A site made of exposed strands and loops poses an awkward chemical problem: a binder has to cover the nonpolar side chains while accommodating the charged and polar groups among them. The target here, a DUF35 domain-containing protein from Sphingosinicella, presented just such a mixture.

Target sequence: MTIHLQTCTACGAHQYPERDLCRTCLSDALVRTENDGRGRLIAATTLHRSLEPDTALPLRIGTVALDADVRVIAFLGDGVQPGDRVALKAAADAEQNQVFTAEKDPADA

Starting minibinder, 76 residues: QHPIFDAEFFSDLRNLLNLQLNVGDDTAIEFKKIMKKKKKKKKKLKKLKKKLKKEPAMNRIIIKHMIAYIDYLLKQ

Co-folded model of the target and the binder:
């Protein structure tokens, strides 16, 4: 399973979420590209309240630094801790946006 | 129906802001600027609500907490 990022064809930078301009060079030459979603969990927290209806609590959420030099926020799979190598899985929400879940990367086992 | 602005809400908000700062997204930085300046909160709230409509689900959790708190402050 892969994720999608934007890639700037003018400078090669990757970014997420999708924006109108490249975060590095301000070019509008952005294309959607596949990415393996591999990276490292760098921060985690547990939320005990949610403003979203129907959200199961408690909710583990964290920041993943992808190997593509992009940081994203993801839900955390069981047992994933800061410092771990992770791989992201993507699901679509009702508006076709990616929802990431980070699982411990089995290639590092 | 209680937007409860207690210690647990603020702990969650602080933790969410720290996650957002780790990603380098402008939203957490803009929120800190709004909180330091007393004027133009109403204009900034409108901007955040527009941003919410365009964001993926992960960013929406964080933005909704920001909106709820600013909206509370404006009603005092």
């Amino acid at each position: 399973m892969t994720i999608h990022l934007q890639t700037c064809t003018a400078c090669g930078a990757h970014q997420y979420p999708e924006r109108d301009l490249c975060r590095t060079c301000l070019s509008d030459a952005l294309v959607r590209t596949e990415n393996d979603g591999r990276g490292r969990l760098i921060a985690a927290t547990t939320l005990h309240r949610s403003l979203e209806p129907d959200t199961a609590l408690p909710l583990r959420i964290g920041t993943v630094a992808l190997d593509a030099d992009v940081r994203v926020i993801a839900f955390l799979g069981d047992g994933v801790q800061p410092g771990d190598r992770v791989a992201l899985k993507a699901a679509a929400d009702a508006e076709q946006n990616q929802v990431f879940t980070a699982e411990k990367d089995p290639a590092d086992a | 129906q209680h937007p409860i602005f207690d210690a647990e809400f603020f702990s969650d908000l602080r933790n969410l802001l720290n996650l957002q700062l780790n990603v380098g997204d402008d939203t957490a930085i803009e929120f800190k600027k709004i909180m330091k300046k007393k004027k133009k909160k109403k204009k900034k709230l409108k901007k955040l609500k527009k941003k919410l409509k365009k964001e993926p689900a992960m960013n929406r959790i964080i933005i909704k907490h920001m909106i709820a708190y600013i909206d509370y402050l404006l009603k005092q």

Every structure and every effect on binding described here came from computation, with no experiment behind it. Each step was made on the best design so far, called the reference. Target residues are identified as such, and all others are the binder's.

## Step 1: Helix 3

K51->R made no real difference to the prediction and was not kept. The lysine sat close to the like charge of target R19, and arginine preserved that unfavorable pairing.

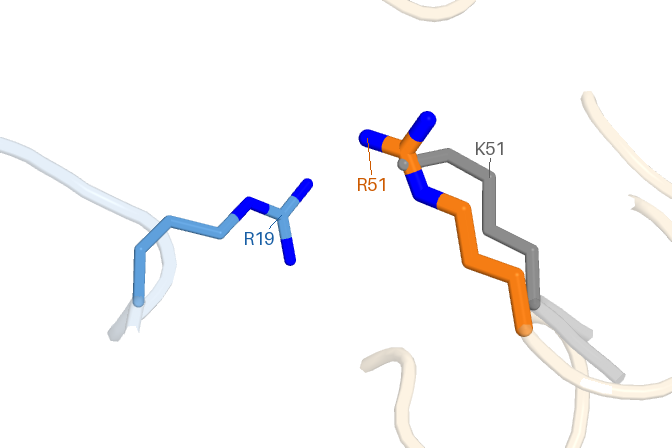
K51->R beside target R19, with the old side chain gray, the new one orange and the target blue. Throughout, dashed lines are the polar contacts of just the one model drawn; the discussion ignores those that don't recur across predictions.

## Step 2: Positions 19 and 57

L19->V + A57->F came out level with the reference, which stayed in place. In helix 1, L19 lay against target A43, T45, I61 and G62 and made a backbone hydrogen bond with target T63. The shorter valine traded all this for target I73. Meanwhile, phenylalanine at loop position 57 reached target F75 and V99, and E8 gained a salt bridge with target R49. Gains and losses may have cancelled.

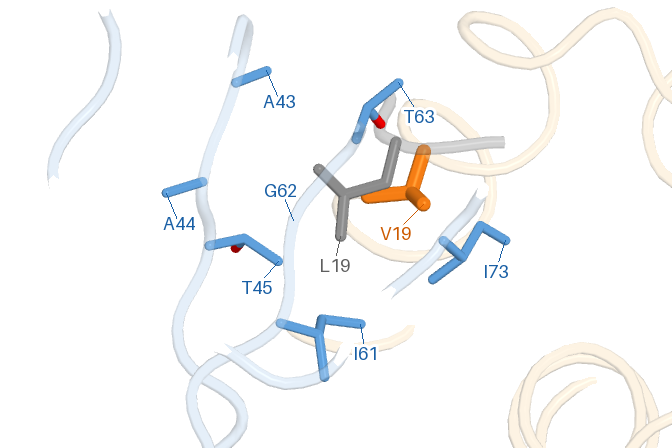
L19->V among target A43, T45, I61, T63 and I73.

## Step 3: Positions 22 and 68

N22->E + A68->Y was expected neither to help nor to hurt, and was set aside. Glutamate in helix 1 kept the backbone hydrogen bond with target R71 but lost the packing against target T63. In helix 4, tyrosine rested on target L51, which alanine had only grazed.

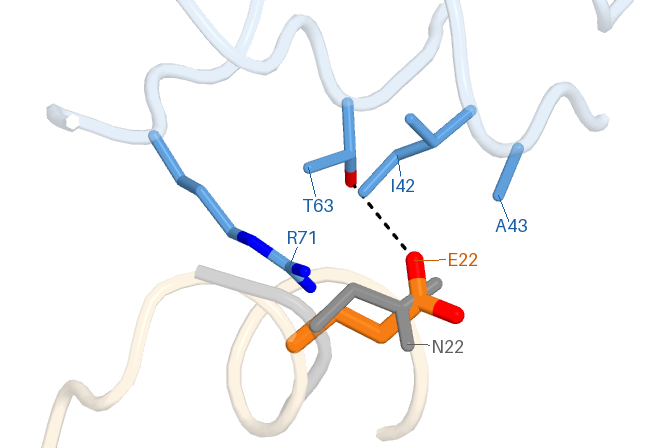
N22->E near target T63 and R71.

## Step 4: The N-terminal loop

With I4->F, the prediction hardly moved, so isoleucine stayed. The ring made fuller contact with target R49, but leaning on a flexible, charged side chain may have been worth little.

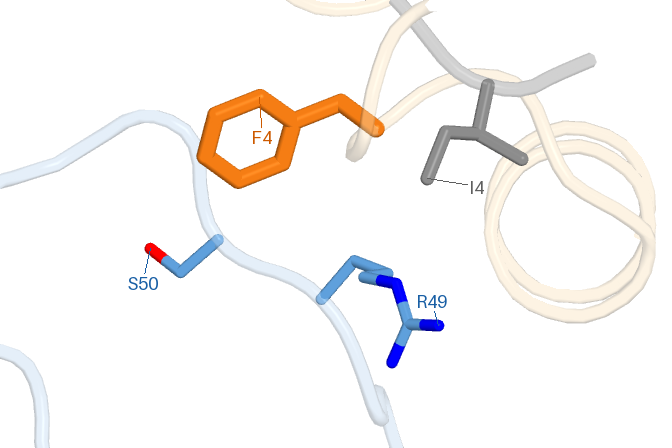
I4->F beside target R49 and S50.

## Step 5: Positions 20 and 56

Q20->K + P56->Y came out ahead in the prediction and became the reference. Position 20, in helix 1, only brushed target I73 before and after. Loop residue P56 had contacted target Y16, P17 and N97, whereas tyrosine found no stable partner.

The gains lay elsewhere: E8 formed a salt bridge with target R49, M58 reached target V99, and R60 met target E52. Against that, E8 left target H48, and D12 lost its hydrogen bonds to the backbone of target H48 and R49. The binder seemed to have resettled, and neither mutation could be credited alone.

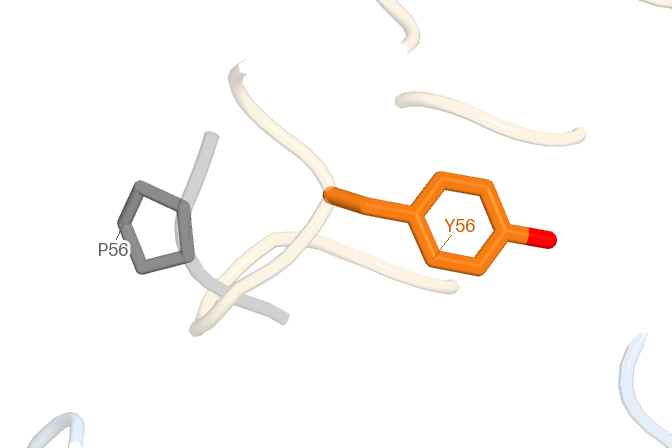
P56->Y, with the old binder overlaid on the new pose and no target residue close enough to draw.

## Step 6: Helix 2

I29->K was expected to hurt and was discarded. Neither residue made lasting contact with the target, yet M58 lost its hold on target I73, A74 and F75. A charge in place of a hydrophobic side chain may have disturbed the binder's own packing and displaced that loop.

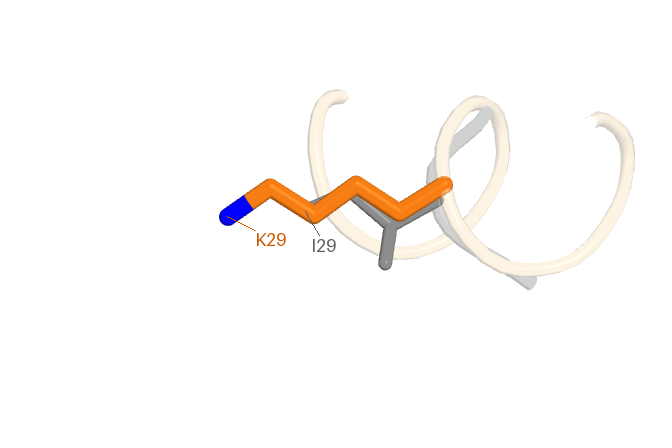
I29->K, with the old binder overlaid on the new pose and no target residue within drawing range.

## Step 7: Positions 8 and 19

E8->M + L19->Y came out far behind in the prediction and was dropped. The reference had a salt bridge from E8 to target R49, and L19 nestled against the target's strands. The variant could not be placed reliably, so its contacts were unknown. Tyrosine may have been too bulky for the leucine's site, although this pair could not separate crowding from the loss of charge.

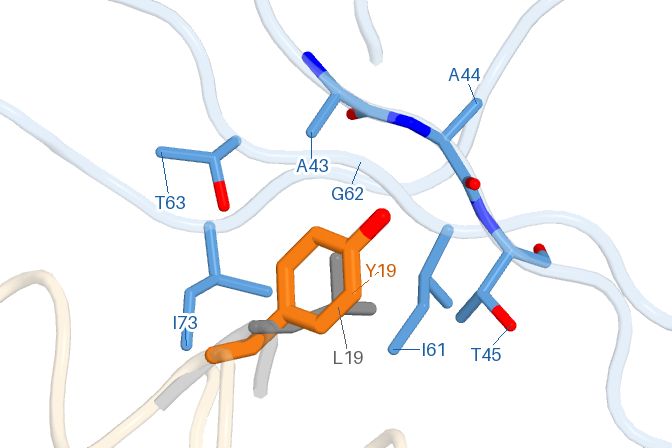
L19->Y among target A43, T45, I61, G62 and T63.

## Step 8: Position 65

The prediction was indifferent to H65->N, and the reference stood. Histidine in helix 4 lay against target L51, while the smaller asparagine scarcely reached it, suggesting that this contact contributed little by itself.

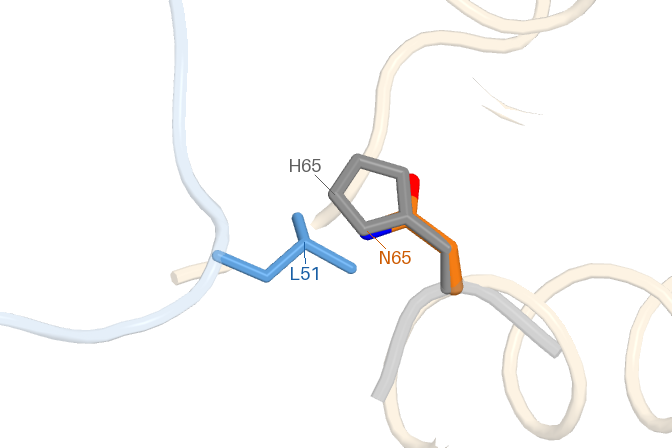
H65->N beside target L51.

## Step 9: Positions 22 and 64

N22->D + K64->Y fell behind in the prediction and was not adopted. Aspartate retained the contacts with target T63 and R71. In helix 4, K64 had lain along target L51 and E52, forming a salt bridge with the latter, and tyrosine kept only the packing on target E52. Binder I61 also parted from target I61. These losses pointed toward position 64 without proving it responsible.

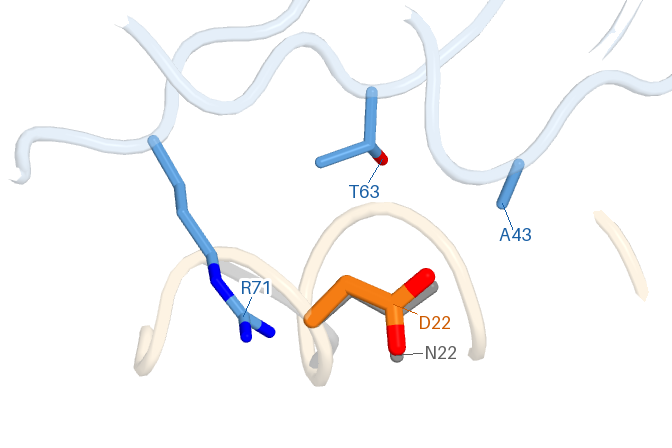
N22->D near target A43, T63 and R71.

## Step 10: Positions 12 and 60

D12->N + R60->N left predicted binding about the same and was not kept. Position 12 in helix 1 rested on target L47 with or without its charge. In helix 4, N60 gave up the arginine's salt bridge and packing with target E52. P3 also lost target L51, and binder I61 lost target F75. The contacts did not explain why this cost so little.

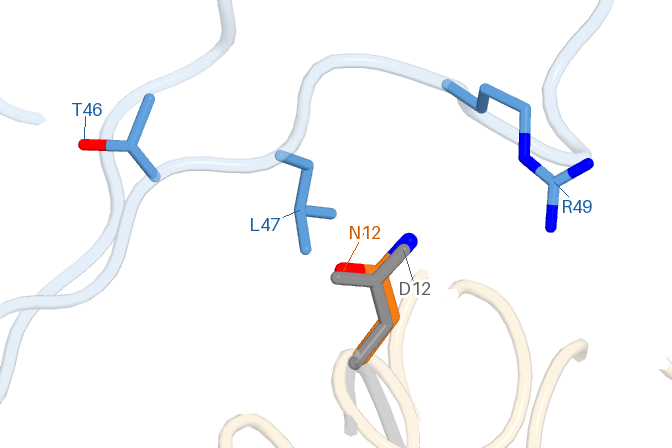
D12->N near target T46, L47 and R49.

## Step 11: Position 60

R60->K tied with the reference in the prediction, so arginine remained. Lysine still touched target E52 but formed no salt bridge. As in the previous step, that bridge looked dispensable, perhaps because water competes well for surface charges.

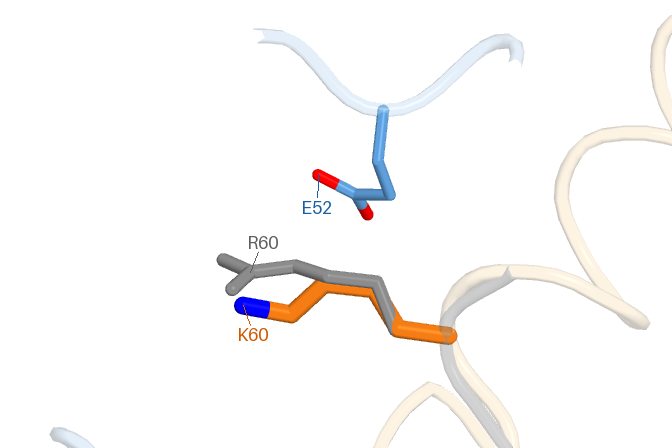
R60->K beside target E52.

## Step 12: Lysine at position 56

Y56->K was expected to help, and it was carried forward. Where tyrosine had lacked a steady partner, lysine made a backbone hydrogen bond with target N97, although binder I61 lost contact with target I61. The new bond may explain the gain, and a positive charge may also have suited the nearby target E95.

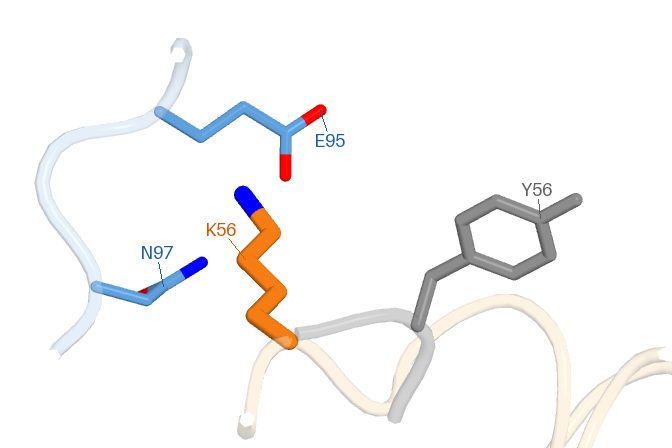
Y56->K near target E95 and N97, with the old binder overlaid on the new pose.

## Step 13: Position 64

K64->W came out behind in the prediction and was rejected. Tryptophan stayed on target L51 but lost both the packing and the salt bridge with target E52. P3 and H65 slipped off target L51, and a new backbone hydrogen bond between I4 and target R49 did not compensate. Like tyrosine before it, this ring failed to span both of the lysine's partners, a plausible reason for the setback.

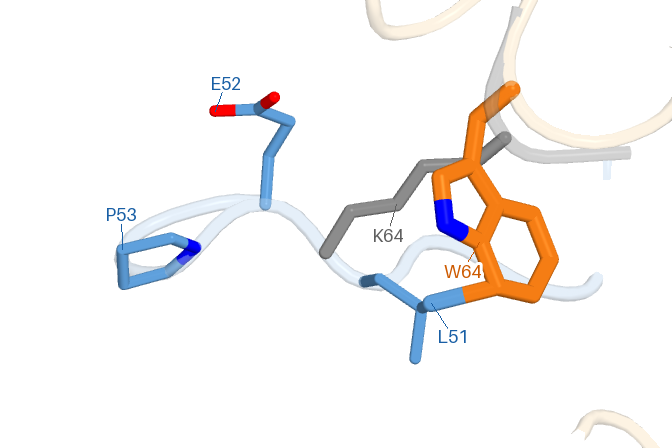
K64->W beside target L51, E52 and P53.

## Step 14: Position 8

E8->I had no appreciable predicted effect, and glutamate was retained. Isoleucine still lay against target R49 without the salt bridge, while V23 lost target I73. Since the charge proved expendable here, L19->Y became the likelier cause of the collapse in step 7.

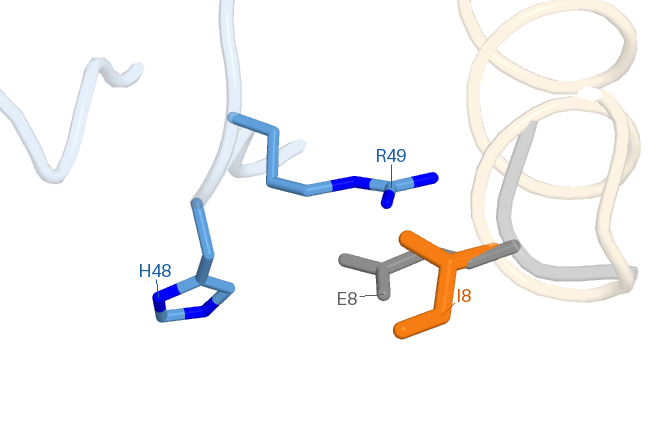
E8->I beside target H48 and R49.

## Step 15: Positions 22 and 26

N22->D + D26->E finished even in the prediction, leaving the reference unchanged. Aspartate again preserved the contacts with target T63 and R71, position 26 in helix 2 had no steady partner either way, and P3 lost target L51. This tolerance strengthened the case against K64->Y in step 9.

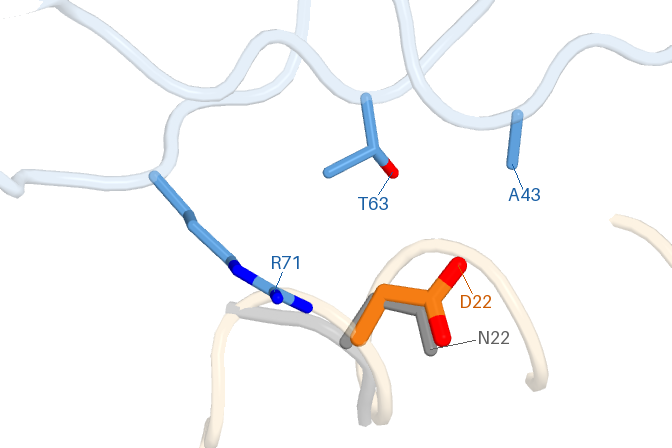
N22->D with target A43, T63 and R71.

## Step 16: Glutamate at position 56

The charge reversal K56->E was expected to hurt, so lysine stayed. Glutamate lost the backbone hydrogen bond with target N97 and found no replacement. Repulsion from target E95 could have contributed, consistent with lysine having outperformed both a neutral and an acidic residue here.

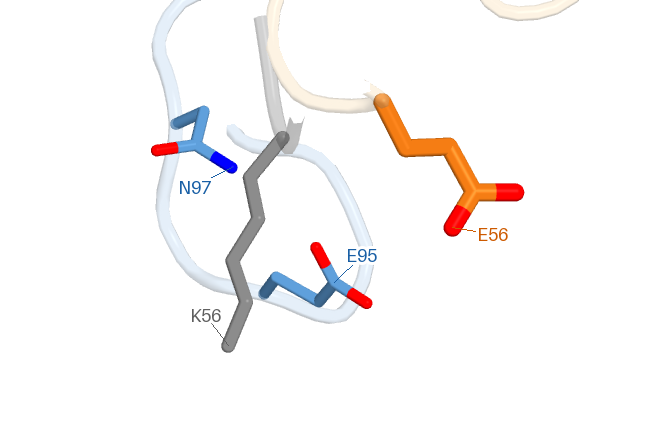
K56->E near target E95 and N97.

## Step 17: Positions 16 and 58

L16->G + M58->E put the design behind in the prediction and was abandoned. Glycine nearly erased the contact between position 16 and target L47, and may have loosened helix 1. M58 had covered target I73, A74, F75 and V99, but glutamate held only target I73, adding a hydrogen bond to its backbone.

Elsewhere, K20 and N59 gained target I73 and binder I61 gained target S50, while P3 and H65 left target L51. Both mutations removed nonpolar contact, so either could have been responsible.

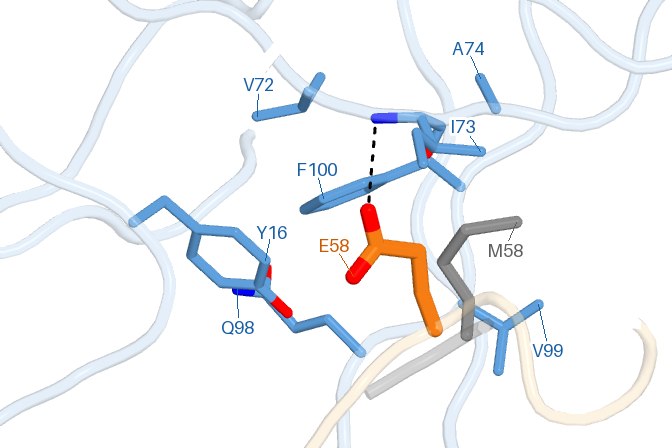
M58->E among target Y16, I73, A74 and V99.

## Step 18: Positions 59 and 64

N59->P + K64->M came out ahead in the prediction and became the reference. Loop residue N59 had only skimmed target I73, whereas proline settled against target I61, I73 and F75. Methionine gave up the lysine's salt bridge but, unlike the aromatic residues, still spanned target L51 and E52.

A57 now met target Y16 and P17, and binder I61 met target S50, while M58 withdrew from target A74, F75 and V99. Proline may have both covered the hydrophobic patch and stiffened the loop, but neither mutation was tested alone.

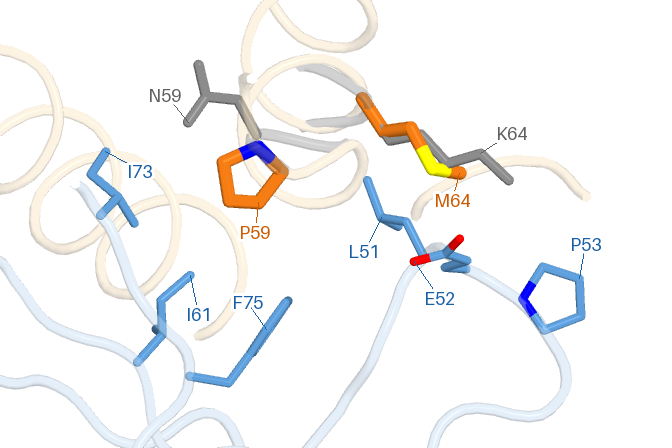
N59->P + K64->M with target L51, E52, I61, I73 and F75.

## The final design and what the target favors

The best design carried Q20->K + P56->K + N59->P + K64->M. It came out far ahead of the start in the prediction, with a confidently modelled interface.

Final sequence: QHPIFDAEFFSDLRNLLNLKLNVGDDTAIEFKKIMKKKKKKKKKLKKLKKKLKKEKAMPRIIIMHMIAYIDYLLKQ

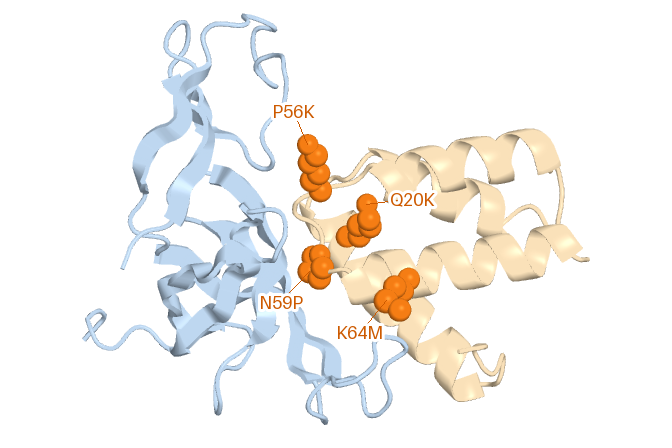
The final complex, with the target pale blue, the binder pale orange and side chains that differ from the start as orange spheres.

The predictions favored nonpolar coverage of the target's strands from two directions. Helix 1 placed L16 on target L47, L19 against target A43, T45, I61 and G62, and V23 on target R71, V72 and I73, with N15 and N22 adding hydrogen bonds. From the loop and helix 4, M58, P59 and I62 together covered target I61, I73 and F75.

Around that core, the predictions favored lysine at 56 and a long, flexible side chain at 64 that could reach both target L51 and E52. The salt bridges from positions 8 and 60 appeared optional. The changes to avoid were an aromatic ring at 64, glutamate at 56 and lysine at 29. On the weaker evidence of paired mutations, the predictions also favored keeping 16 and 58 hydrophobic, and an aliphatic side chain over a bulky ring at 19.